The target is a Panacea domain-containing protein from Faecalibacterium.

Target sequence: MDSASGRLSAALLLLYYIQGNYAAIYDKPLFDAPCEAWVHGPVYRNVYNLFRDFKYNPIDDARFMPLKESALPLTPEAKEVVDRVLDTFGMYSGKVLESITHKEAPWLDARKGFLPDETSHAEISLDAMKEYFKKVDEKYNIRTEDGLRKYIKNMI

Starting nanobody, numbered sequentially along the chain: QVQLVESGGGSVQAGGSLRLSCAASGNTHSIAILGWFRQAPGKEREGVAALDRQTDITYYADSVKGRFTVSLDNAKNTVYLQMNSLKPEDTALYYCAAAKNPFILDLFNPEEYDYWGQGTQVTVSA

Structure prediction before any mutation:
Amino acid sequence: MDSASGRLSAALLLLYYIQGNYAAIYDKPLFDAPCEAWVHGPVYRNVYNLFRDFKYNPIDDARFMPLKESALPLTPEAKEVVDRVLDTFGMYSGKVLESITHKEAPWLDARKGFLPDETSHAEISLDAMKEYFKKVDEKYNIRTEDGLRKYIKNMI
Amino acid sequence: QVQLVESGGGSVQAGGSLRLSCAASGNTHSIAILGWFRQAPGKEREGVAALDRQTDITYYADSVKGRFTVSLDNAKNTVYLQMNSLKPEDTALYYCAAAKNPFILDLFNPEEYDYWGQGTQVTVSA
């Protein structure tokens, strides 16, 4: 059973996989935000900060209005990617997902020059994510649930 | 493998100020969260302030907001707690703590922290 911190980690990593898959399939980002190569895997800092701001600076409706609006219905294309990633990766813990990202080029390349446990703000570029997940798509067919499931099972 | 040593405690009259220091040594590059806790006699240890090294954002317990400021000197591996407008209820043993996990949700839960100092006493007289 995962801890609360494990659930936050899992959510952030699922978001990374959603963006990577979407960008590989549609050649553009689902959302425009920088991704950083933290010790514990790829992290969207703005999402991480939002969880902290909600916890420690409650009741600021103006700060949460853009988040509520970004939660409006996704396009059919985006929804399909989100659902596929959640259905294939969503049962895994943050620790398992973290371990998988440590084997993937986007995180590994961004970590070059850092100690394994060294805090980093190094960016994982969208191009790095697109390049990697296009190769995954060529080998596993990430446009299908079966293909994406085969990928993650091979990475465990 | 991280060691934390607090200093700067002492006695002060209400309304006064103190600056606590926490010198970190060892594998300090692995620290993601730095926290200040305190424990008054007969009470449980409580979180006071935290600094997230990944984002440089600071957090404060409601009882100290506006009076206490946490800061970090990366070159010296030293975190500071500036305590202004001190009150008798601030009297406590103050601890520095460090966590490697940046995803802890409750920054003021002592169980989430991996390394602890020995504490420095702050006494505020009326």

All structures, and all judgments of whether a mutation raises, lowers or preserves binding, are computed rather than measured.

The first design carries Leu105Trp in CDR3, where leucine packs against target Ala4 and Leu8. The mutation produces a predicted gain in binding, and this design becomes the incumbent. Tryptophan keeps Ala4, trades Leu8 for Phe51 and Lys55, and shifts the backbone hydrogen bond from target Tyr56 to Ser5. Its broad ring probably covers more nonpolar surface.

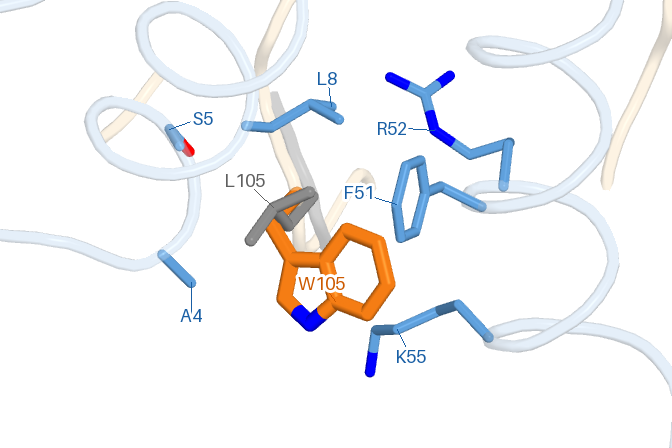
Leu105Trp near target Ala4, Phe51 and Lys55, with the old side chain gray, the new one orange and target residues blue. Only one of the repeated predictions is pictured each time, with dashes for its possible hydrogen bonds; the discussion ignores those that don't recur across predictions.

The next design combines Asp52Gly in CDR2 with Phe103Glu in CDR3. The aspartate hydrogen-bonds to target Tyr48 and forms a salt bridge with target Arg52, while the phenylalanine sits among target Leu8, Leu12, Trp38, Val43 and Tyr48. Predicted binding is far weaker than the incumbent's, and no reliable complex emerges. Deleting the carboxylate and charging a hydrophobic pocket could each be responsible.

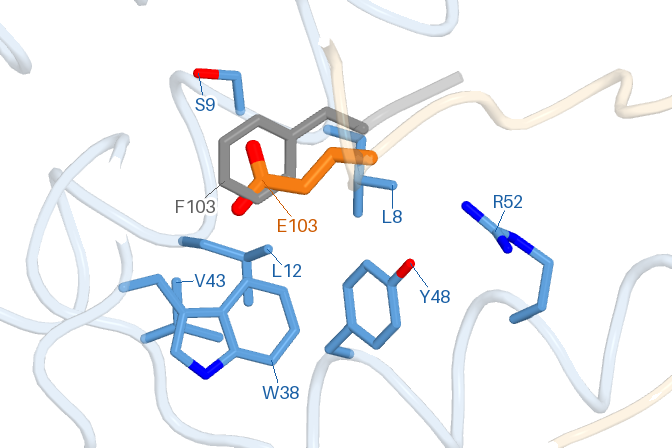
Phe103Glu, superimposed on the earlier pose, among target Leu8, Leu12, Trp38 and Tyr48.

Leu107Phe changes a CDR3 residue that lies against target Arg52 and Tyr56. Its predicted effect is reduced binding. Phenylalanine keeps both partners, but target Arg52 loses its salt bridge to binder Asp52 and its packing with binder Tyr59. The ring may disturb the arrangement around that arginine.

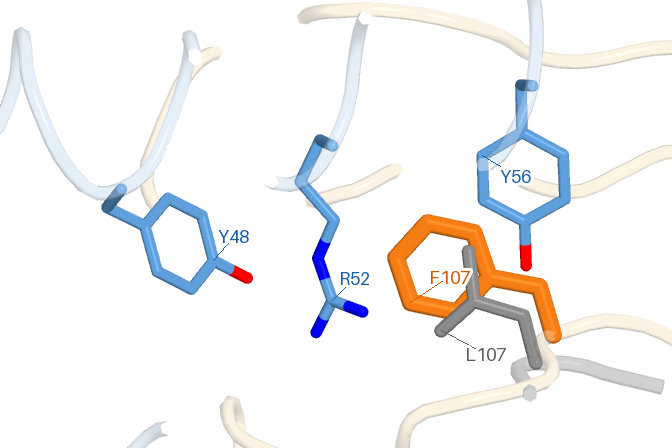
Leu107Phe beside target Tyr48, Arg52 and Tyr56.

Phe103Trp enlarges the ring in the pocket lined by target Leu8, Leu12, Trp38 and Tyr48. This binder is predicted to engage the target less tightly than the incumbent does. Tryptophan retains most of the pocket contacts but loses Trp38, suggesting that phenylalanine fits the space better.

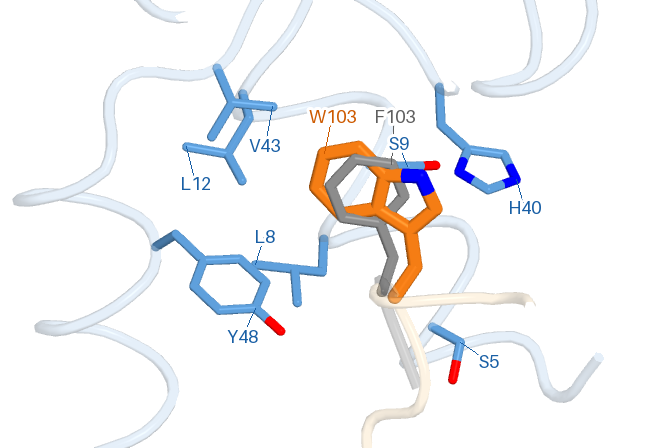
Phe103Trp among target Leu8, Leu12, Val43 and Tyr48.

His29Tyr alters CDR1, where histidine rests on target Leu115, Asp117 and Glu118 and hydrogen-bonds to Asp117. Predicted binding is about the same, so histidine stays. Tyrosine preserves the packing and adds backbone hydrogen bonding with target Thr119, while both this position and binder Asn27 lose their bonds to Asp117. These changes may offset each other.

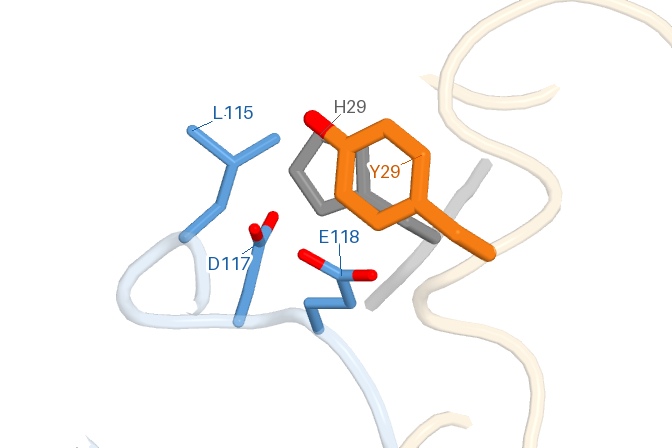
His29Tyr against target Leu115, Asp117 and Glu118.

Gln54Thr shortens a CDR2 residue that touches target Trp38 and His121 and hydrogen-bonds with Ser120 and His121. It produces no net change in predicted binding and is not kept. Threonine retains only the Trp38 contact, so glutamine's polar interactions appear to contribute little.

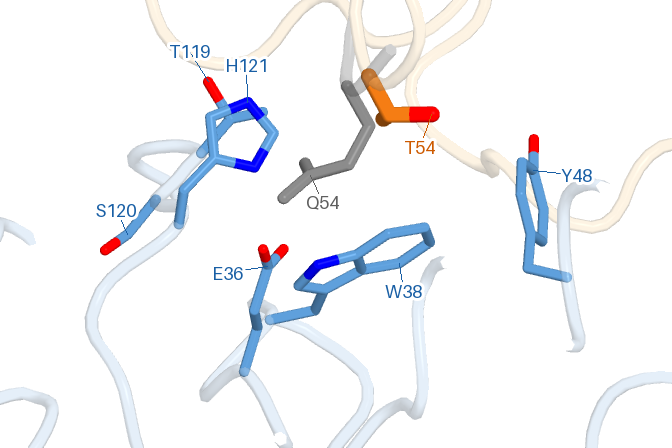
Gln54Thr near target Trp38, Ser120 and His121.

Ile57Arg replaces a CDR2 residue that only grazes target Asn49. This binder is predicted to bind more strongly and becomes the incumbent. Arginine packs against Asn49 and forms a salt bridge with target Asp53. Its length and positive charge probably suit this polar patch better than a short hydrocarbon does.

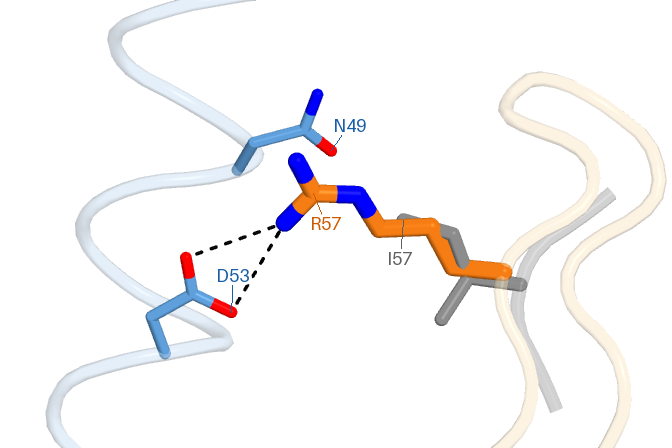
Ile57Arg beside target Asn49 and Asp53.

Gln54Met and Tyr59Phe are introduced together in CDR2. The glutamine packs on target Trp38 and hydrogen-bonds with Arg45, Ser120 and His121, and the tyrosine lies on target Arg52 and Tyr56. Predicted binding improves, and both mutations enter the incumbent. Methionine packs against Trp38, Thr119 and His121, phenylalanine keeps tyrosine's partners, and binder Arg57 now hydrogen-bonds to target Asn49. Added nonpolar contact is a plausible cause, but neither mutation can be credited alone.

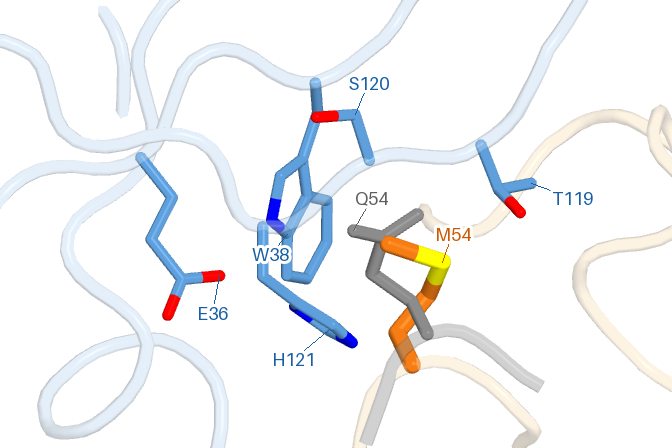
Gln54Met near target Trp38, Thr119 and His121.

His29Tyr is evaluated on this incumbent, in which histidine contacts target Leu115, Asp117 and Glu118 and already has backbone bonding with Thr119. The binder is predicted to engage the target about as tightly, and histidine is retained. Tyrosine keeps the packing and the Thr119 bonds. The hydrogen bonds to Asp117 again disappear, apparently at little cost.

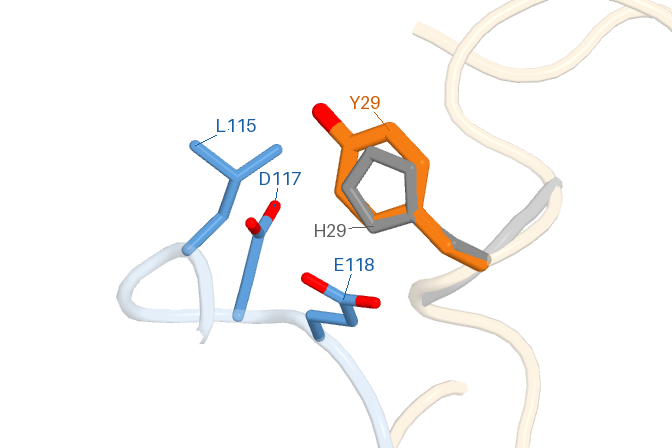
His29Tyr in the updated binder, beside target Leu115, Asp117 and Glu118.

Trp105Glu replaces the ring that now spans target Ala4, Phe51, Phe54 and Lys55. The prediction is impaired binding. Glutamate keeps only Ala4 of these and forms no salt bridge with Lys55, consistent with a site that rewards nonpolar coverage more than charge.

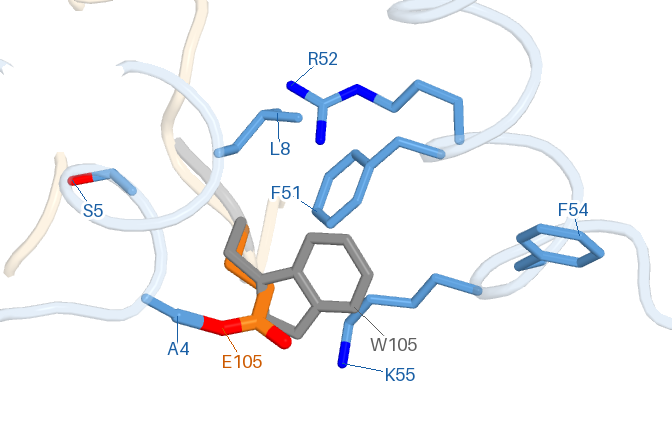
Trp105Glu near target Ala4, Phe51, Phe54 and Lys55.

Ile33Phe in CDR1 is paired with Asp106Tyr in CDR3. The isoleucine makes marginal contact with target Tyr48 and Arg52, as does the aspartate with target Lys55 and Tyr56. Together the mutations produce a predicted loss in binding. Phenylalanine packs on Arg52 and tyrosine on Ala4 and Lys55, but binder Asp52 loses its salt bridge. Crowding at target Arg52 may outweigh the new packing, although the two effects are not separated.

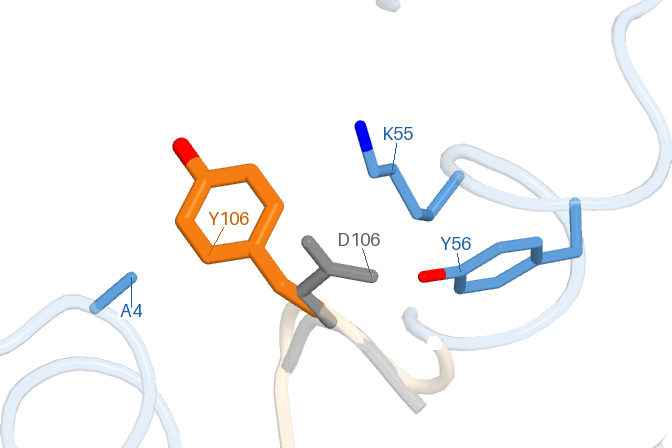
Asp106Tyr beside target Ala4, Lys55 and Tyr56.

Leu107Thr puts a smaller, polar residue where leucine packs against target Arg52 and Tyr56. This binder is expected to bind more weakly than the incumbent. Threonine adds a hydrogen bond to Tyr56 but gives up packing on both residues. Taken with the phenylalanine result, this suggests a need for a medium-sized nonpolar side chain.

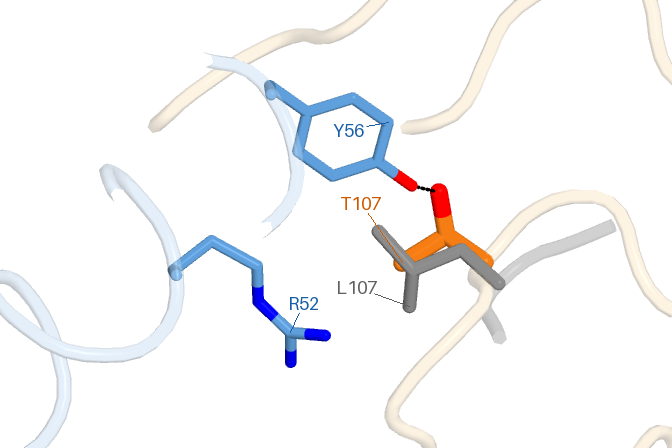
Leu107Thr beside target Arg52 and Tyr56.

Asn101Tyr changes a CDR3 residue that scarcely reaches target Met1 and His40. Predicted binding is comparable to the incumbent's, and asparagine stays. Tyrosine packs against both residues and hydrogen-bonds to target Ser9. The contacts do not explain why this brings no gain.

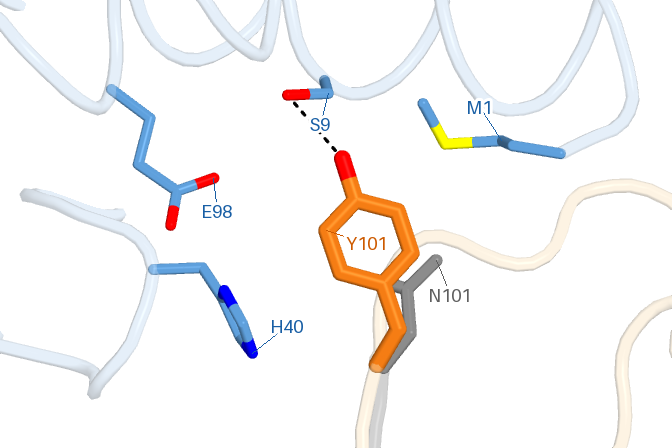
Asn101Tyr near target Met1, Ser9 and His40.

Trp105Asn and Leu107Tyr together replace the tryptophan on target Ala4, Phe51, Phe54 and Lys55 and the leucine on target Arg52 and Tyr56. The binder bearing both is predicted to engage the target less tightly. Asparagine packs only on Ala4. Tyrosine keeps leucine's partners and hydrogen-bonds to target Arg52, but the salt bridge from binder Asp52 is lost. Either mutation could be responsible, since each resembles an earlier unfavorable one.

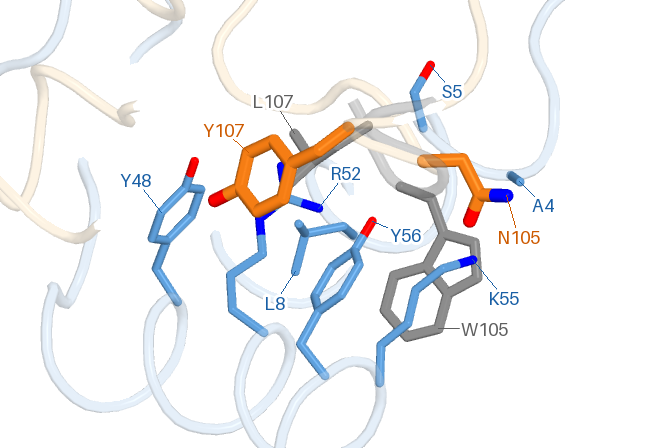
Trp105Asn and Leu107Tyr near target Ala4, Arg52, Lys55 and Tyr56.

Thr55Ile alters a CDR2 residue that rests on target Arg45 and Tyr48. Modelled binding is essentially unchanged, and threonine is kept. Isoleucine extends the packing to target Asn49 and Arg52, while binder Met54 loses target His121 and binder Arg57 loses its bond to the Asn49 backbone. The local gain may be cancelled by these neighboring losses.

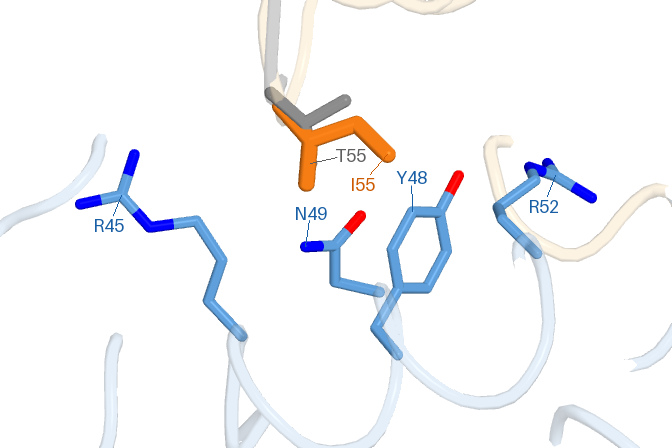
Thr55Ile among target Arg45, Tyr48, Asn49 and Arg52.

Asp52Leu replaces the carboxylate that pairs with target Tyr48 and Arg52 with a hydrocarbon of similar size. It produces a large predicted loss in binding, and the complex can no longer be modelled with confidence. Leucine can form neither the hydrogen bond nor the salt bridge. Because it is the only mutation here, the result points to the aspartate as a key anchor.

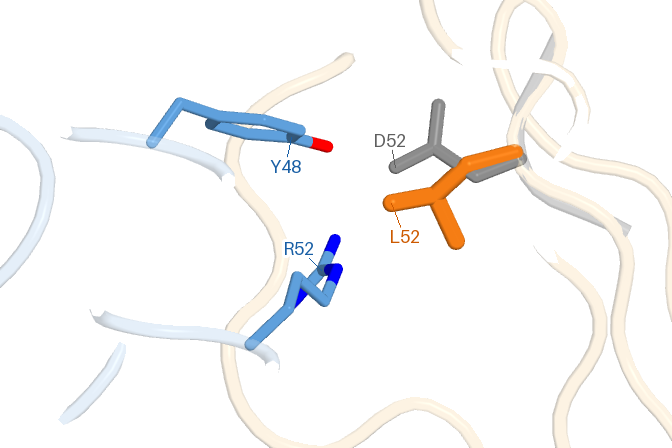
Asp52Leu, superimposed on the earlier pose, beside target Tyr48 and Arg52.

The best design overall carries Gln54Met, Ile57Arg, Tyr59Phe and Leu105Trp. It is predicted to bind far better than the starting nanobody, with a confidently modelled interface.

Final sequence: QVQLVESGGGSVQAGGSLRLSCAASGNTHSIAILGWFRQAPGKEREGVAALDRMTDRTFYADSVKGRFTVSLDNAKNTVYLQMNSLKPEDTALYYCAAAKNPFIWDLFNPEEYDYWGQGTQVTVSA

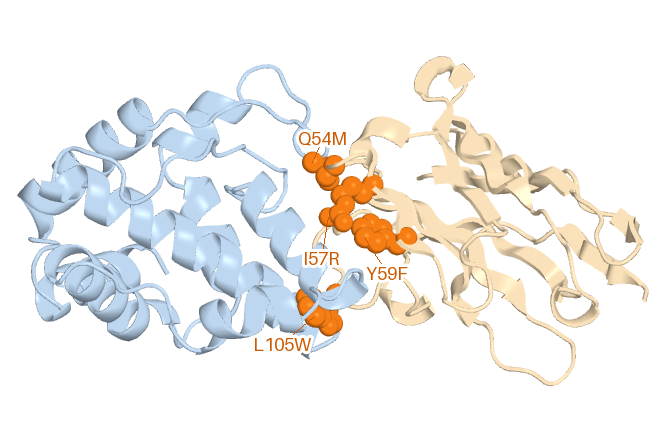
The final complex, with the target pale blue, the binder pale orange and the mutated side chains as orange spheres.

The predictions favor a hydrophobic CDR3 with side chains matched to each site: phenylalanine at 103 in the pocket around target Leu8, Trp38 and Tyr48, tryptophan at 105 across target Phe51, Phe54 and Lys55, and leucine at 107 against target Arg52 and Tyr56. In CDR2 they favor complementary charges, with binder Asp52 facing target Arg52 and Tyr48, and binder Arg57 reaching target Asp53. Binder Met54 and Phe59 are supported as a pair, while positions 29, 54, 55 and 101 tolerate the alternatives tried.

The predictions disfavor removing the carboxylate at binder position 52, enlarging the ring at 103, placing smaller polar residues at 105 or 107, and adding aromatic bulk near target Arg52. New contacts alone do not ensure a predicted gain, particularly when they come at the expense of that arginine's salt bridge.